Student: The target is GDP-mannose pyrophosphatase from Bacteroidota: MPTILQEKIVFNNKLVLEEAQIQDDQHKEYTRLRVKRQDASAVLLFNITTHKIILTKQFRYPVADQIKEDLLEILAGKVDEGENPLDAAVREAEEETGYRIKKENIRFLLTCFASPGYSSERFHLYFADVTSTDQKSKGGGLATEHESIELVELELNEFKAMIRDGRIQDAKTILAGLYAFVQ
The starting minibinder is: MLSDAETDELRDYLKARMAEKGVSPDDSARVRWRLLQDPEFRRLSFDQQREVLDLAVEEYAAAQ
Where do they meet?

Tutor: All structures and outcomes here are computed, not measured. In the binder's second helix, Trp33 lies against target Phe46, Ile48, Phe127 and Asp129, and Ala29 against Ile48 and Thr49. Binder Asp26 hydrogen-bonds to the target's Thr49 and Thr131–Thr133 stretch, while Arg30 forms salt bridges with Asp129 and Asp134. From the first helix, Asp4, Asp8 and Arg11 reach target Lys160, Asn157 and His51, respectively.

Student: With that design as the reference, is D26N/R30Y tighter, looser or the same?

Tutor: Looser, by prediction, with no reliable placement on the target. Asn26 lacks the charge of the hydrogen-bonding aspartate, and Tyr30 cannot form arginine's salt bridges. Either could be responsible.

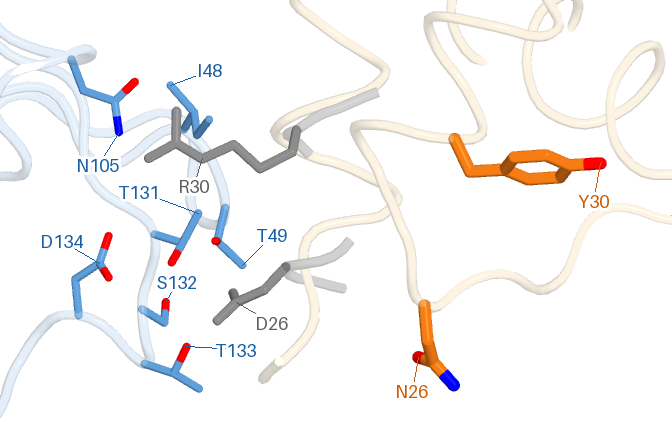
D26N/R30Y laid onto the reference pose near target Ile48, Thr49 and Thr131–Asp134, with old side chains gray, new ones orange and target residues blue. The close-ups each come from a single predicted structure, whose polar contacts are dashed; the description keeps to bonds found in a majority of the models.

Student: Does A29E make the binder less sticky?

Tutor: Yes, it is predicted to be less sticky, and its position becomes uncertain. Ala29 fits against target Ile48 and Thr49, where a longer, charged side chain probably has trouble settling.

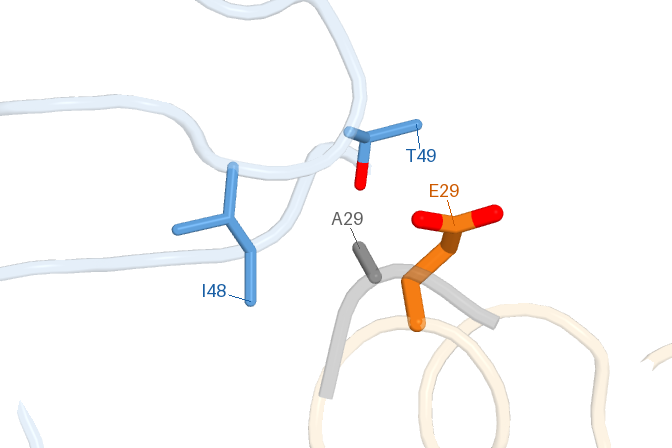
A29E beside target Ile48 and Thr49.

Student: Is S28A a gain, a loss or neutral?

Tutor: A large predicted gain, and it becomes the reference. Neither residue keeps contact with the target. Elsewhere, binder Asp4 loses its bridge to Lys160, Ala29 its contact with Thr49, and Arg32 a hydrogen bond to Ile48's backbone, none of which explains a gain. Alanine favors helices more than serine does, so it may steady the second helix.

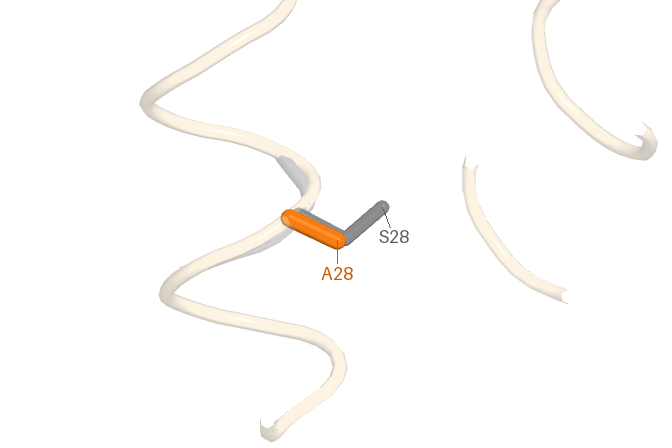
S28A, with no target residue close enough to draw.

Student: How does D4T/W33M change binding?

Tutor: It sharply erodes predicted binding, leaving no dependable pose. Asp4 rests on target Asn157 in the reference, while Trp33 covers the Phe46, Ile48 and Phe127 patch and hydrogen-bonds to Asp129. Methionine offers neither the broad ring nor the hydrogen-bond donor, a plausible cause, though D4T may contribute.

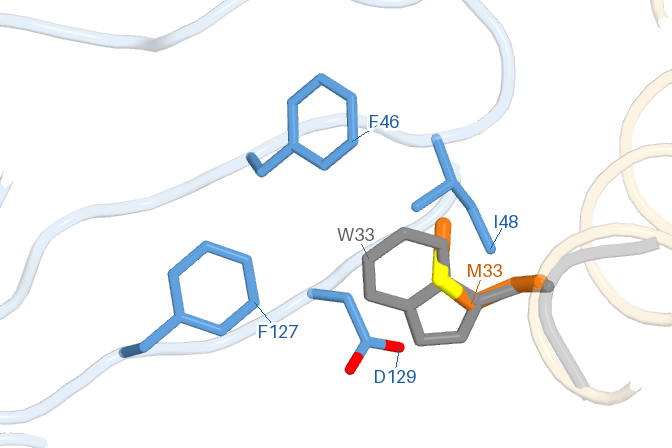
W33M laid onto the reference pose, by target Phe46, Ile48, Phe127 and Asp129.

Student: Is D4S/R11K likely to reinforce the interaction?

Tutor: No, it likely undermines it badly, and the binding mode is unresolved. Arg11 lies against target His51 and hydrogen-bonds to it. Lysine keeps the charge but lacks the flat guanidinium group, while Ser4 shortens the side chain facing Asn157. Their effects cannot be separated.

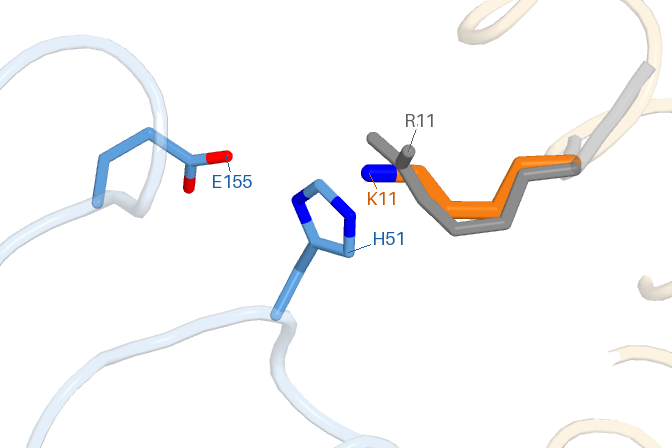
R11K near target His51 and Glu155.

Student: What is the verdict on R30L?

Tutor: Much looser in the model, and the binder sits differently. Arg30 lies along target Ile48 and Thr131 and pairs with Asp134, whereas Leu30 ends up against Arg107, Leu109, Phe127 and Gln183. Hydrophobic contact alone apparently cannot hold the original arrangement.

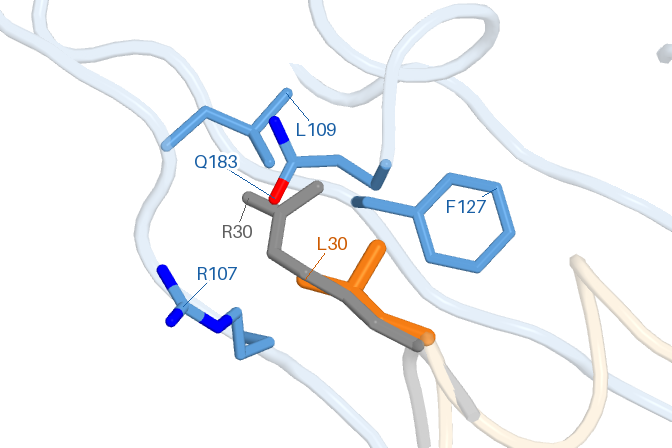
R30L, with the old binder laid onto the new pose, near target Arg107, Leu109, Phe127 and Gln183.

Student: Is the binder less sticky with R30Y alone?

Tutor: Yes, far less by prediction, with no trustworthy placement. Tyrosine can pack and hydrogen-bond, but cannot supply a positive charge to target Asp134. As with leucine, the missing salt bridge is a likely reason.

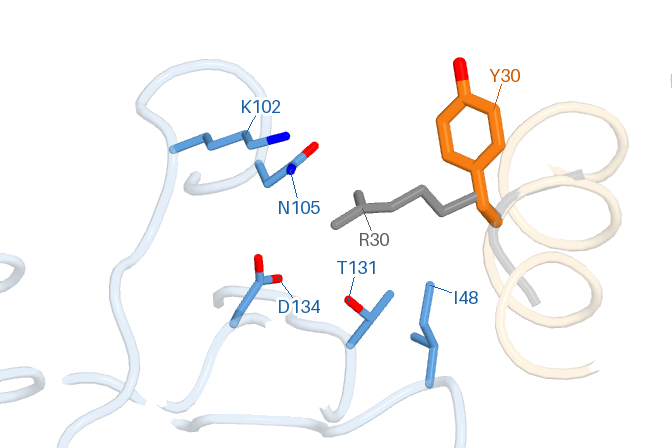
R30Y laid onto the reference pose, near target Ile48, Thr131 and Asp134.

Student: How would you label A29N/R30F?

Tutor: A large predicted loss, without a settled pose. Phe30 again removes the charge facing target Asp134, and Asn29 puts a larger, polar group where alanine meets Ile48. The other position 30 mutants suggest that losing arginine could be enough.

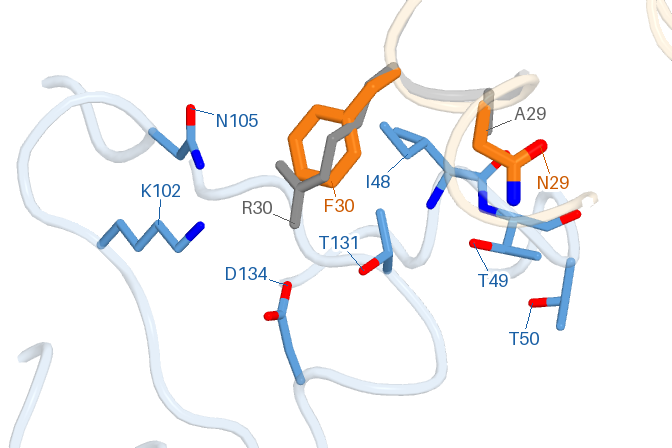
A29N/R30F laid onto the reference pose, near target Ile48, Thr49, Thr131 and Asp134.

Student: What does R11N do to binding?

Tutor: It erodes computed binding. Arginine's packing and hydrogen bond with target His51 dwindle to a glancing contact, probably because asparagine is too short. Binder Ala29 regains Thr49, and Asp8 is no longer near the like-charged target Glu155, but these changes do not compensate.

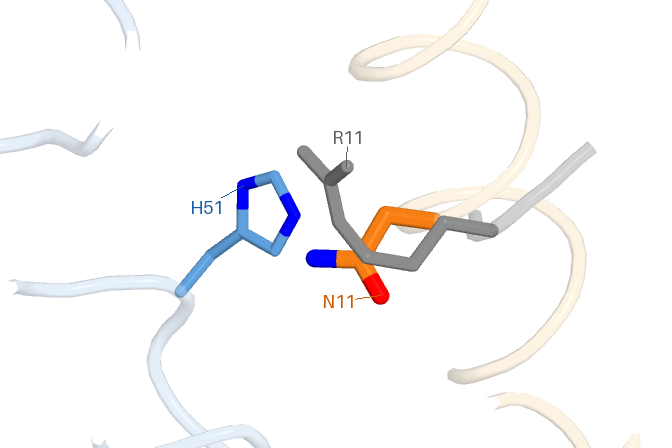
R11N beside target His51.

Student: Would L36V/V57A reinforce the interaction?

Tutor: Yes, it likely does, and this mutant becomes the reference. Both hydrophobic side chains shrink, in the binder's second and fourth helices, and neither engages the target before or after. The contacts do not explain the improvement.

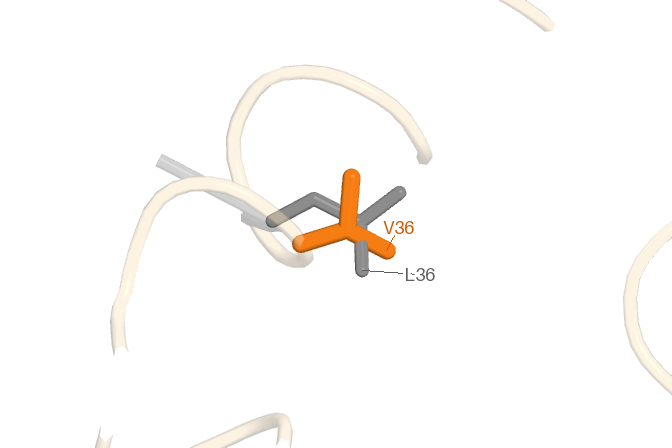
L36V, with no target residue within drawing range.

Student: Tighter, looser or the same with T7E/D12K?

Tutor: Tighter, as modelled, so it is the new reference. Neither first-helix position holds a target contact, but binder Asp4 recovers its salt bridge to Lys160, and Asp8 its hydrogen bond to Asn157. The pair may help position that helix, though neither mutation can be credited alone.

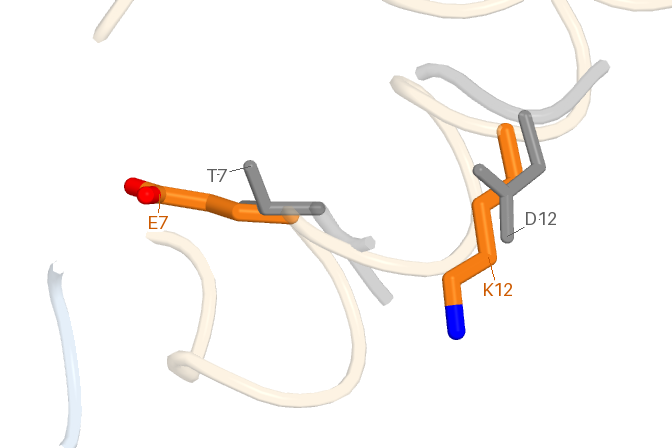
T7E/D12K, with no target residue near enough to show.

Student: Does D26A/A29V reduce stickiness?

Tutor: Yes, greatly, according to the prediction, and the pose changes. Ala26 cannot make aspartate's hydrogen bonds to target Thr49 and Thr131–Thr133, and instead touches Arg107. Position 29 leaves Ile48 for Asn105, Arg107 and Phe127. The lost polar anchor, valine's extra bulk or both could drive the shift.

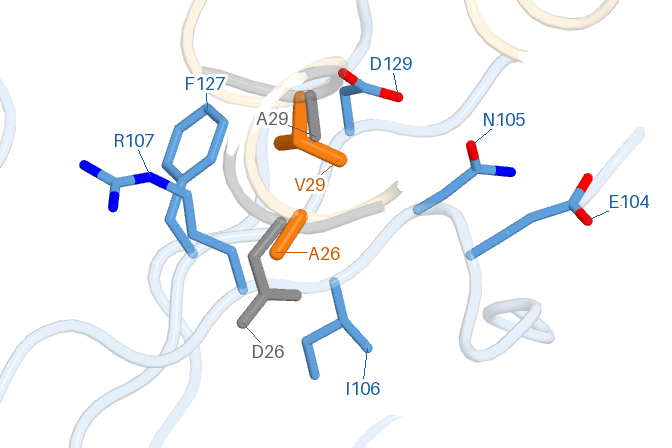
D26A/A29V, with the old binder laid onto the new pose, near target Asn105, Arg107 and Phe127.

Student: Gain, loss or neutral for L55R?

Tutor: About neutral in the prediction, so the reference stays. This fourth-helix position has no lasting target contact as leucine or arginine, which may be why it tolerates a new charge.

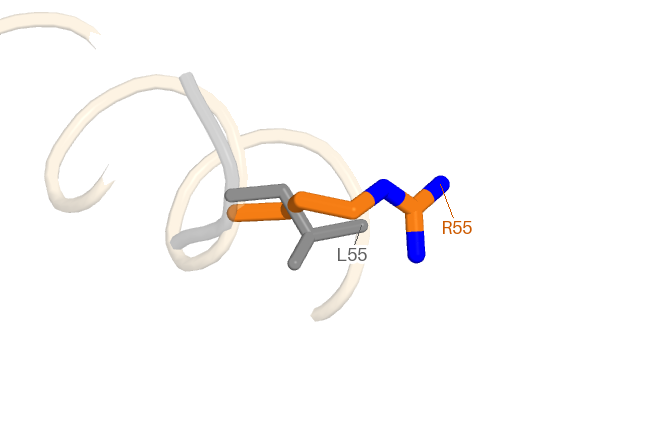
L55R, with no target residue close enough to draw.

Student: How does D8T/D26T affect binding?

Tutor: It strongly erodes expected binding, and no clear pose emerges. Asp8 hydrogen-bonds to target Asn157, and Asp26 to threonine side chains and the backbone of Ser132 and Thr133. A neutral, branched threonine probably cannot reproduce that network at position 26, but the change at 8 may matter too.

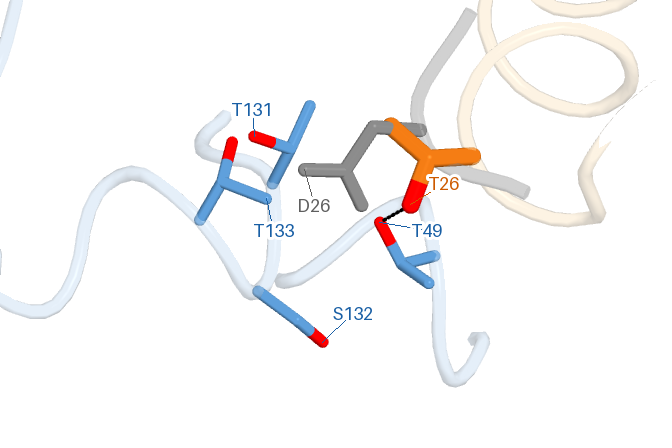
D26T near target Thr49, Thr131, Ser132 and Thr133.

Student: Is D8R/R30G likely to strengthen the interaction?

Tutor: No, it likely weakens it severely, with the placement left uncertain. In this reference Arg30 bridges target Asp129 and Asp134, hydrogen-bonds to Asp129's backbone, and lies on Ile48 and Thr131. Glycine can do none of that with a side chain and may loosen the helix, while Arg8 reverses the charge facing Asn157.

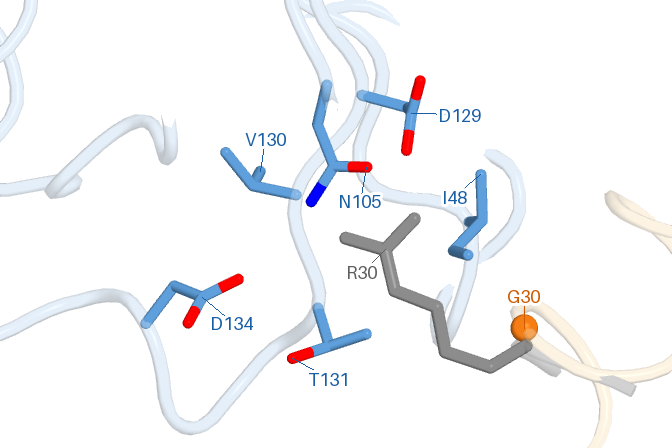
R30G laid onto the reference pose, near target Ile48, Asp129, Thr131 and Asp134.

Student: Your verdict on V23I/R34K?

Tutor: About the same predicted binding, so neither mutation is kept. Both are conservative, one in a binder loop and one in the second helix, and neither position has a persistent target contact before or after.

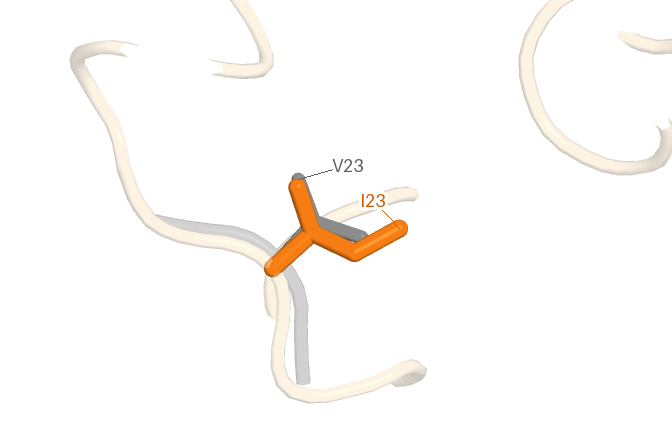
V23I, with no target residue within drawing range.

Student: Is D4W/A29Y less sticky?

Tutor: Yes, much less in the model, which finds no convincing pose. Trp4 cannot keep aspartate's salt bridge to target Lys160, and Tyr29 puts a large ring where a methyl group meets Ile48. Crowding would fit the other position 29 mutants, though only A29E stands alone.

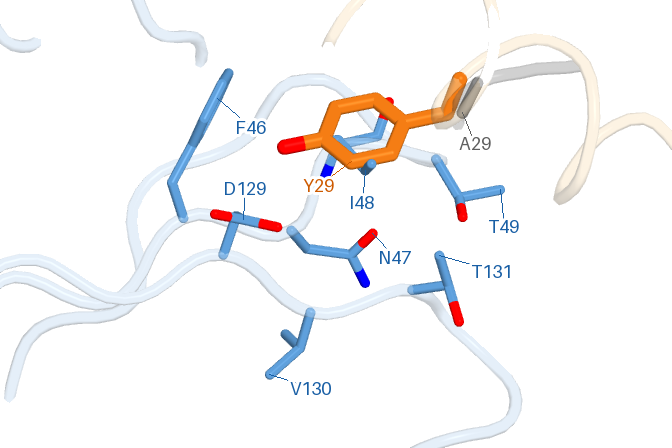
A29Y laid onto the reference pose, near target Phe46, Ile48, Thr49 and Asp129.

Student: Which label fits D4Q/P25K?

Tutor: A predicted loss. Gln4 still rests on target Asn157 but gives up the bridge to Lys160, while position 25 only grazes Thr49 as either residue. The missing charge is a plausible cause, although replacing proline could also alter the start of the second helix.

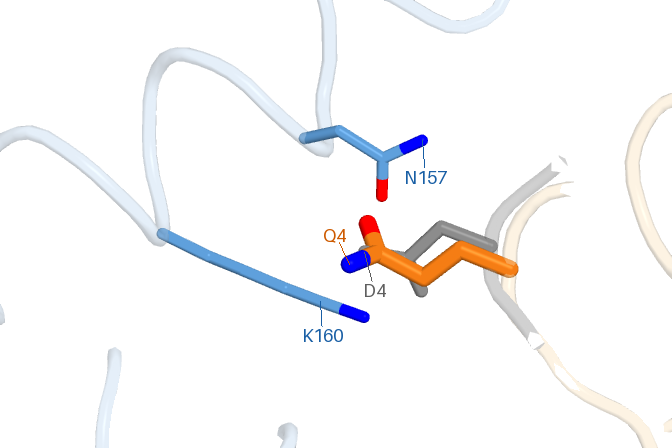
D4Q beside target Asn157 and Lys160.

Student: Which design is best overall?

Tutor: The one carrying T7E/D12K/S28A/L36V/V57A: MLSDAEEDELRKYLKARMAEKGVSPDDAARVRWRLVQDPEFRRLSFDQQREVLDLAAEEYAAAQ
Its modelled interface is confident, and its predicted binding is far better than at the start, although none of these mutations makes steady contact with the target.

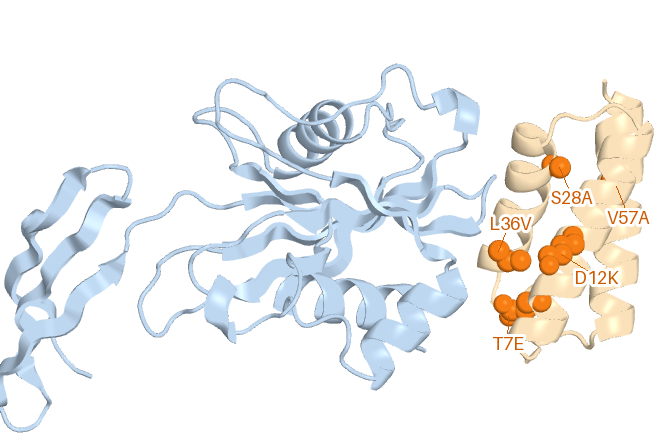
The final complex, with the target pale blue, the binder pale orange and side chains that differ from the start as orange spheres.

Student: So what does this target want from a binder?

Tutor: The predictions favor a helix presenting Asp26 to the target's threonines and nearby backbone, a small Ala29 against Ile48, a positive Arg30 toward Asp129 and Asp134, and Trp33's broad ring over Phe46, Ile48 and Phe127. On the first helix, they favor a long Arg11 against His51, with Asp4 and Asp8 facing Lys160 and Asn157. The evidence is firmest at binder positions 11, 29 and 30, since the other contact residues change only in pairs.

They argue against uncharged residues at 30, larger or charged ones at 29, shortening 11, and giving up Asp26 or Trp33. The computed gains come from keeping those contacts and adjusting the binder around them, as with the helix-favoring Ala28.